# Side-chain changes in a minibinder against a Paenibacillus non-ribosomal peptide synthetase module

Target sequence: MDAFQYELTSETAINLKYEYGGEYFTFSLYRDDRGWVLHPFDGILLRNQTMCALVVQELFKHKPFQVMLAKEGILFSDIRSTVNLENVNTPIAARNEREYRDNPADDLMEFVQQHSVEEVIDYECSLVGNRISFYKEILQRMFMDNLGPSDPEFQKVQDIVRIYEQSLDMLSSLNGPNLDAGRRGR

Starting binder sequence: MSRKELLFKYLSWANYLLGIALEKKEKRSLSSEQIDELLKIKSKIFESIIENGEPDKKLLDEFFSIAN

The predicted pose of the binder on its target:
Amino acid sequence: MDAFQYELTSETAINLKYEYGGEYFTFSLYRDDRGWVLHPFDGILLRNQTMCALVVQELFKHKPFQVMLAKEGILFSDIRSTVNLENVNTPIAARNEREYRDNPADDLMEFVQQHSVEEVIDYECSLVGNRISFYKEILQRMFMDNLGPSDPEFQKVQDIVRIYEQSLDMLSSLNGPNLDAGRRGR
Amino acid sequence: MSRKELLFKYLSWANYLLGIALEKKEKRSLSSEQIDELLKIKSKIFESIIENGEPDKKLLDEFFSIAN
């Protein structure tokens, strides 16, 4: 799956999917009466300004995104990044989130069939490891922004790290005979 | 089932349950105790997939009762 994908949903609206840190983030880039608005669909970006700022900063550096802006005649200076919790449940945001979620299962089956068990496990461990590193960097940046362990949003990112660390441990344990069908019975 | 089939099933469930947990975490504040319980249930679900080829339905119900 490409690290950057976009779809023109109208003459004035573009849906974006951007991979960074092993995670896919989704945005709407749409035109209003004052210019263009870049609005995240992901609830975690809507509630975590430090994370949103990092992801948007990296998106703006990403060449495929810059090429898309040039192709569509959109200037960086015309883009506003707006976070508004009231917009989380807009029909456009909800519909686009479902569309982007429905594709990964088919890609996974093909990936698993085309590679060895060991290659798939190694790839998944690397992906989860990248995610752990990304969220740990977010924690460091939040701490530098005076958002420490007492902050609920900091605690949420800590919990995400704990969830991914357990997932990595479990993935790492799949090596060897653990995947043999039919050895069950305990 | 083959090693590849079991791996696919494992990863499909891992991606699905992880996505649910992260989405519900964003919409609903879960306590550290709730996260600890989710992680324990998640571990048991994946043990059942490895051992039996299927996730335990009772454990899935427990997972969703906390995550939802």

The site on the synthetase module is mostly helical, running roughly from A105 to R183, and mixes hydrophobic and charged side chains. The 68-residue binder meets it with two helices. All structures and binding effects here are predicted, not measured. Each trial alters the current lead, initially the starting binder.

## Trial 1

Do the binder changes L11R and L22W weaken the interaction with the target?

Result: Yes, predicted binding is far weaker. In the current lead, these helix 1 leucines rest against the target, L11 on L108 and E124, and L22 on Y164. The variant has no reliable placement. Added charge or bulk could be responsible.

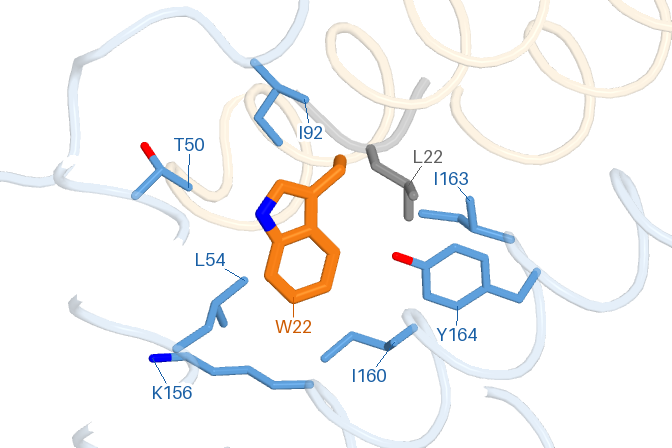
L22W near target I160, I163 and Y164, with the old side chain gray, the new one orange and target residues blue. Each close-up shows one of several predicted models, with close polar atoms joined by dashes; the text counts only contacts that most of the models share.

## Trial 2

Is R3V likely to hurt the interaction?

Result: Yes, it is predicted to hurt badly. R3, in helix 1, lies against target V117 and forms salt bridges with target E118 and D180. Valine is short and uncharged, so losing those bridges may explain why no convincing complex emerges.

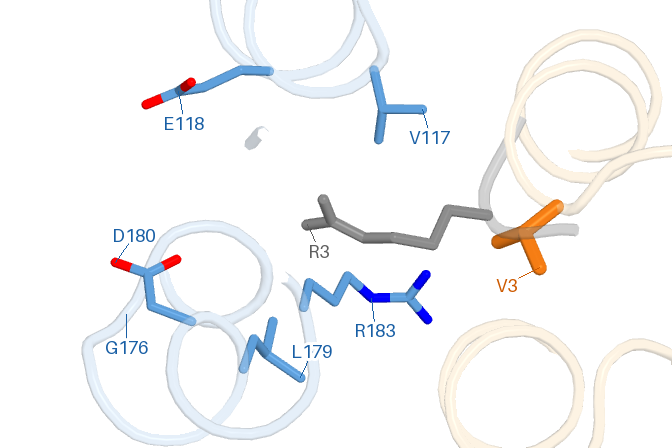
R3V beside target V117, E118 and D180.

## Trial 3

Would L11Y be worth keeping for binding?

Result: No, modelled binding declines steeply. The binder's position becomes uncertain, suggesting that the space beside target L108 and E124 suits leucine better than a larger, rigid ring.

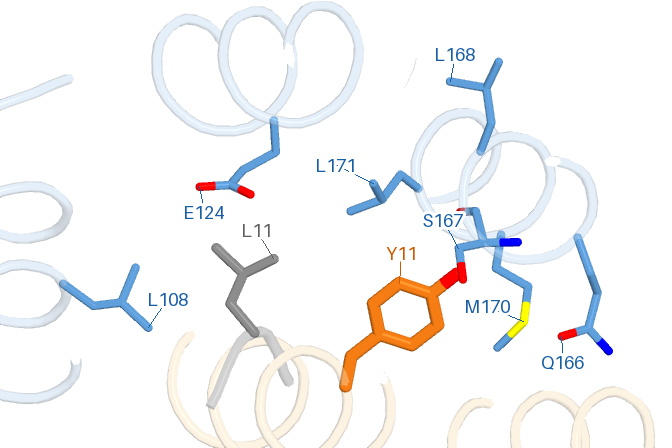
L11Y near target L108 and E124, with the variant overlaid on the earlier pose.

## Trial 4

Does I50Y weaken the interaction?

Result: Yes, the computed interaction is much weaker. I50, in helix 2, only grazes target L174, N178, L179 and R184, yet tyrosine leaves no dependable binding arrangement. Light contact may not mean room for a ring.

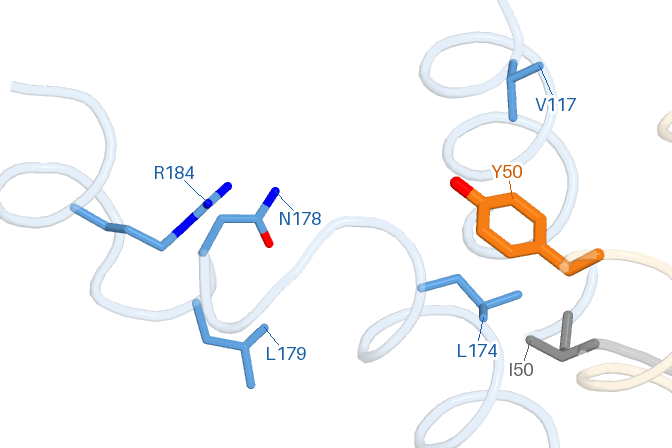
I50Y among target L174, N178, L179 and R184.

## Trial 5

Is F46G likely to harm binding?

Result: No, it is predicted to help, and F46G enters the current lead. F46, in helix 2, presses against target M170, which glycine hardly reaches. Removing the ring may let its neighbours settle closer: binder Y10 now meets target M170, and binder I50 sits against target L174.

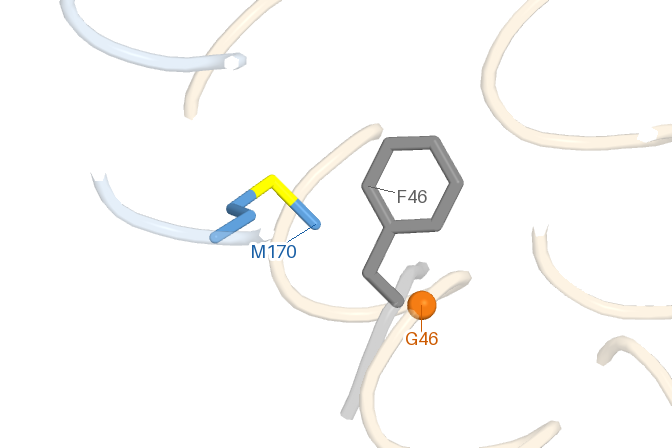
F46G beside target M170.

## Trial 6

If I20Q were adopted, would it be worth keeping?

Result: No, predicted binding falls sharply. The binder docks differently, although neither side chain at this helix 1 position holds a steady target contact. The contacts do not explain the loss.

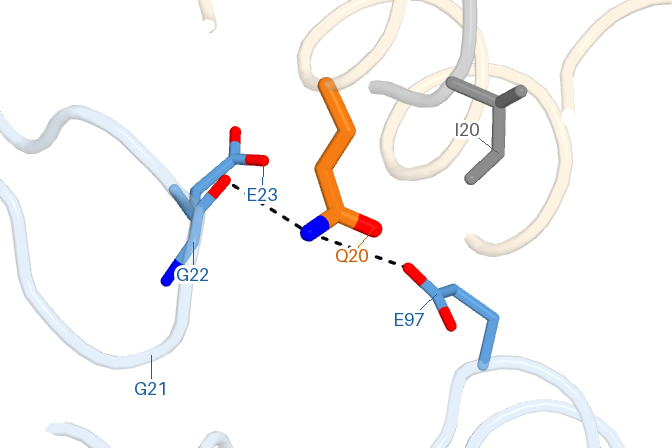
I20Q near target G21, G22 and E23, with the old binder overlaid on the new pose.

## Trial 7

Do L39M and K42N weaken the interaction?

Result: Yes, the modelled interaction weakens. In helix 2, M39 keeps leucine's contacts with target I163 and Q166 and adds a backbone hydrogen bond to Q166. The shorter N42 loses lysine's hydrogen bond to Q166 and just brushes target M170. That loss may matter, but neither change is tested alone.

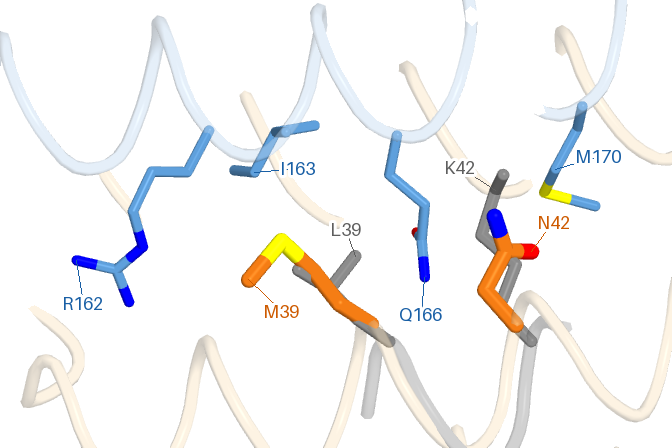
L39M and K42N with target I163, Q166 and M170.

## Trial 8

Are E26S and E51Q likely to hurt the interaction?

Result: Yes, the predicted damage is large. E26, in helix 1, forms a salt bridge with target R47 and hydrogen bonds with target I44 and K156, while E51, in helix 2, skims target R183. Neither replacement keeps a steady contact, and the binder shifts. Losing negative charge plausibly contributes.

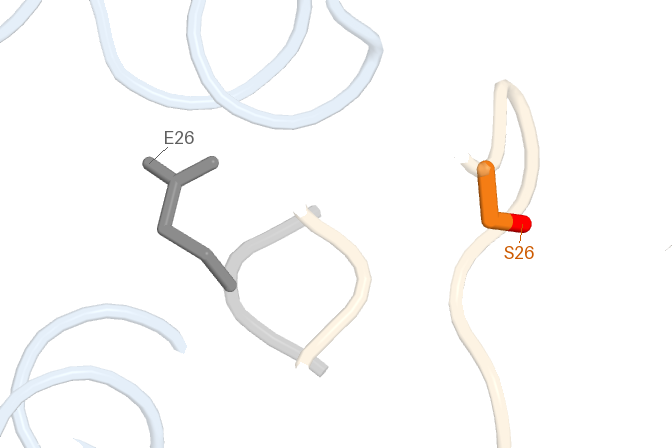
E26S, with the old binder overlaid on the new pose and no target residue close enough to draw.

## Trial 9

Would G46M be worth adopting?

Result: No, computed binding drops greatly. Glycine scarcely meets target M170, and with methionine the binder cannot be placed confidently. Since glycine also outperforms phenylalanine, this position seems to have little room for bulk.

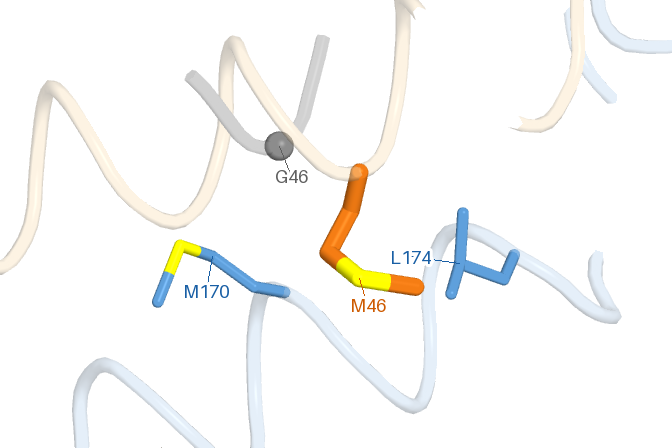
G46M beside target M170 and L174.

## Trial 10

Do N15I and I50G weaken the interaction?

Result: Yes, the predicted weakening is severe. N15, in helix 1, has no steady target partner, whereas I50 rests on target L174. No reliable complex forms in the model. Glycine would remove that hydrophobic contact, though N15I may share the blame.

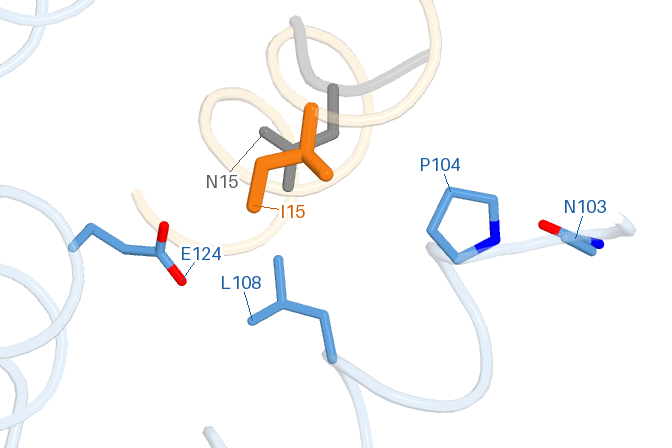
N15I near target P104, L108 and E124.

## Trial 11

Are Y10L and E47W likely to harm binding?

Result: Yes, they are expected to harm it greatly. Y10, in helix 1, covers target M170 and L174, while E47, in helix 2, makes no lasting target contact. The variant finds no clear position. Leucine may cover the patch poorly, or tryptophan may intrude.

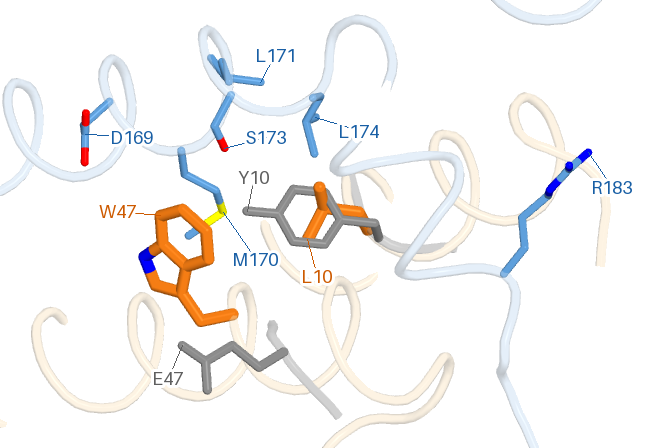
Y10L and E47W with target M170, L174 and R183.

## Trial 12

Would L18Y and S32N be worth keeping?

Result: No, modelled binding is far poorer. In the current lead, L18 in helix 1 leans on target Y164, and S32 in helix 2 hydrogen-bonds to target D159. The variant shifts, leaving Y18 grazing target E23 and Y24, and N32 bonded to the backbone of target G43. The new contacts apparently cannot replace the old.

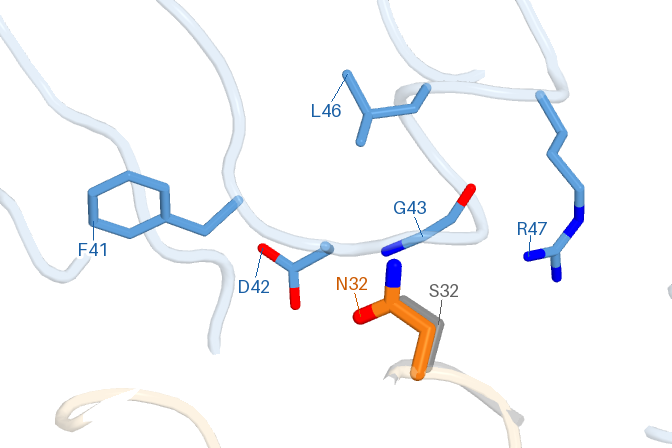
S32N near target D42, G43 and R47, with the old binder overlaid on the new pose.

## Trial 13

Does E23D weaken the interaction?

Result: No, the predicted interaction is essentially unaffected, and the current lead stays. Neither acid at this helix 1 position steadily contacts the target, and the charge is preserved. A backbone hydrogen bond from binder E26 to target K156 disappears at little apparent cost.

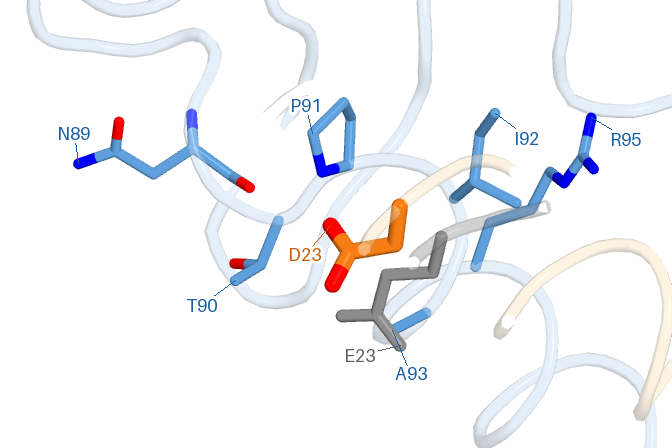
E23D near target T90, P91 and R95.

## Trial 14

Are E23Y and S32A likely to hurt the interaction?

Result: Yes, predicted binding suffers heavily. The variant has no dependable placement. Alanine lacks the hydroxyl that S32 offers target D159, while tyrosine removes a charge at a position with no steady target contact. Either could matter.

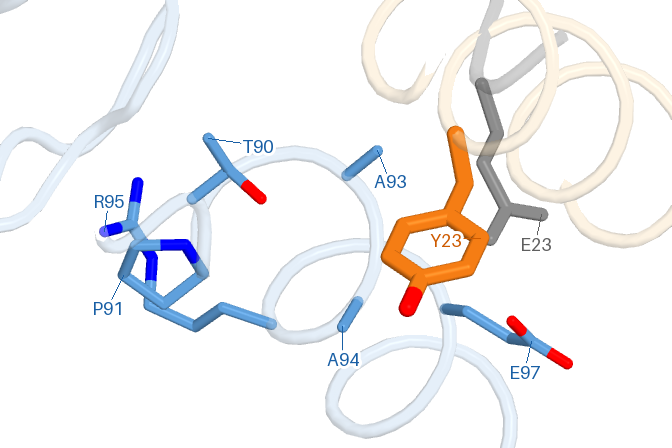
E23Y near target P91, R95 and E97.

## Trial 15

If K4L and L11Y were adopted, would they be worth keeping?

Result: No, computed binding declines sharply. K4, in helix 1, lies along target V112 and hydrogen-bonds to the backbone of target Q113 and H115, bonds a leucine side chain cannot make. The binder's placement becomes uncertain, but L11Y does that alone, so the cost of K4L is unknown.

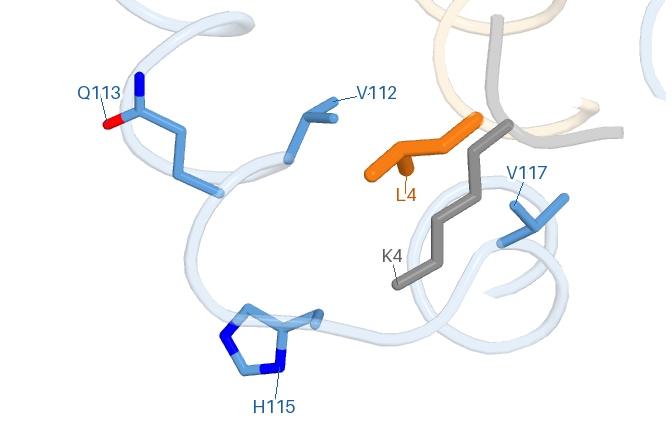
K4L beside target V112, Q113 and H115.

## Trial 16

Do K25A and K27N weaken the interaction?

Result: No, the predicted interaction tightens greatly, and both join F46G in the current lead. K25, in helix 1, forms a salt bridge with target D159 but also presses against the positively charged target K156. Alanine touches both only lightly, along with target I160 and I163. Position 27 has no steady target contact before or after, and binder S43 gains a hydrogen bond to target Q166. Relief of crowding or charge repulsion may outweigh the lost bridge, though neither change can be credited separately.

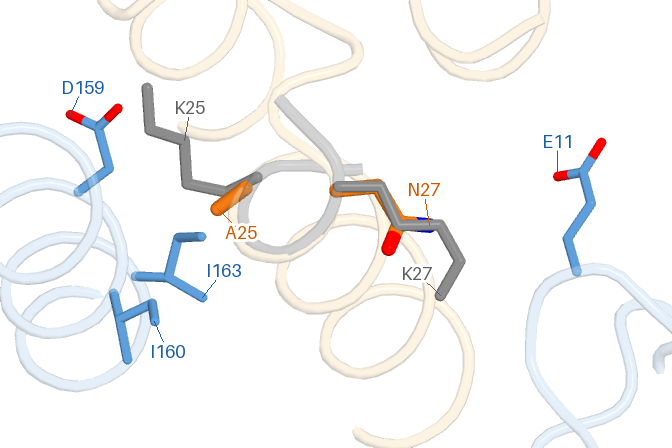
K25A and K27N near target D159, I160 and I163, with the old binder overlaid on the new pose.

## Trial 17

Are N15Y and L39F likely to harm binding?

Result: Yes, modelled binding is much worse. N15 only brushes target L108, whereas Y15 hydrogen-bonds to target E124. F39 retains target I163 and Q166 but loses R162. The binder shifts, and its K42 loses a hydrogen bond to target Q166. One or both rings may push the helices out of place.

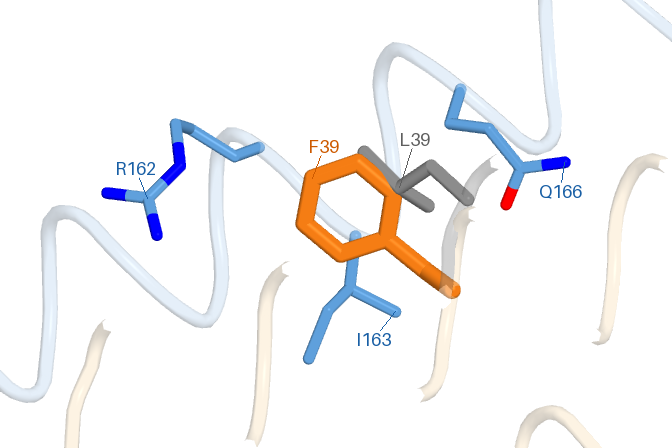
L39F beside target R162, I163 and Q166.

## Trial 18

Would Y16H be worth keeping?

Result: Not especially; predicted binding barely changes, and the current lead stays. Neither residue at this helix 1 position steadily touches the target, which may explain the tolerance despite some rearranged contacts elsewhere.

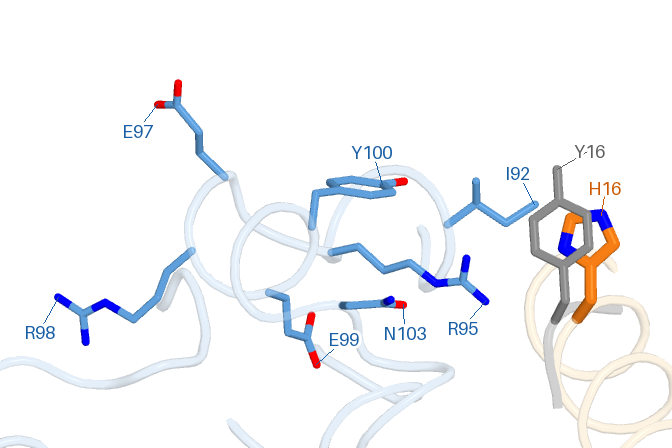
Y16H near target R95, E97 and Y100.

## What the target wants from a binder

The best design carries K25A, K27N and F46G and is predicted to bind far better than the start.

Final sequence: MSRKELLFKYLSWANYLLGIALEKAENRSLSSEQIDELLKIKSKIGESIIENGEPDKKLLDEFFSIAN

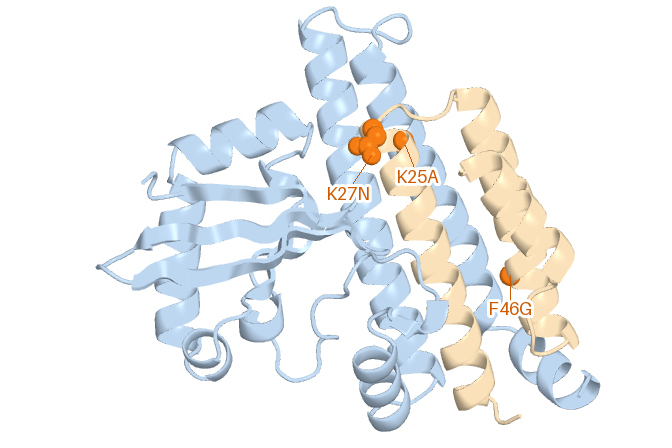
The final complex, with the target pale blue, the binder pale orange and the changes K25A, K27N and F46G as orange spheres.

The predictions favor a hydrophobic face on helix 1. Binder L7, F8 and L11 cover the target patch around L108, V117 and I121, binder Y10 spans target M170 and L174, and binder L18 and L22 meet target Y164. Helix 2 adds aliphatic side chains, with I35 and L39 against target I163, and I50 against target L174.

Polar contacts border this face. Binder R3 pairs with target E118 and D180, and binder K4 reaches the target backbone near Q113. In helix 2, S32 bonds to target D159, D36 to target R162, and K42 and S43 to target Q166.

The predictions also favor glycine at binder position 46, and alanine at 25 together with asparagine at 27. They disfavor bulk at 46, tyrosine at 11 or 50, valine in place of R3, and glutamine in place of I20, even though I20 has no steady target contact.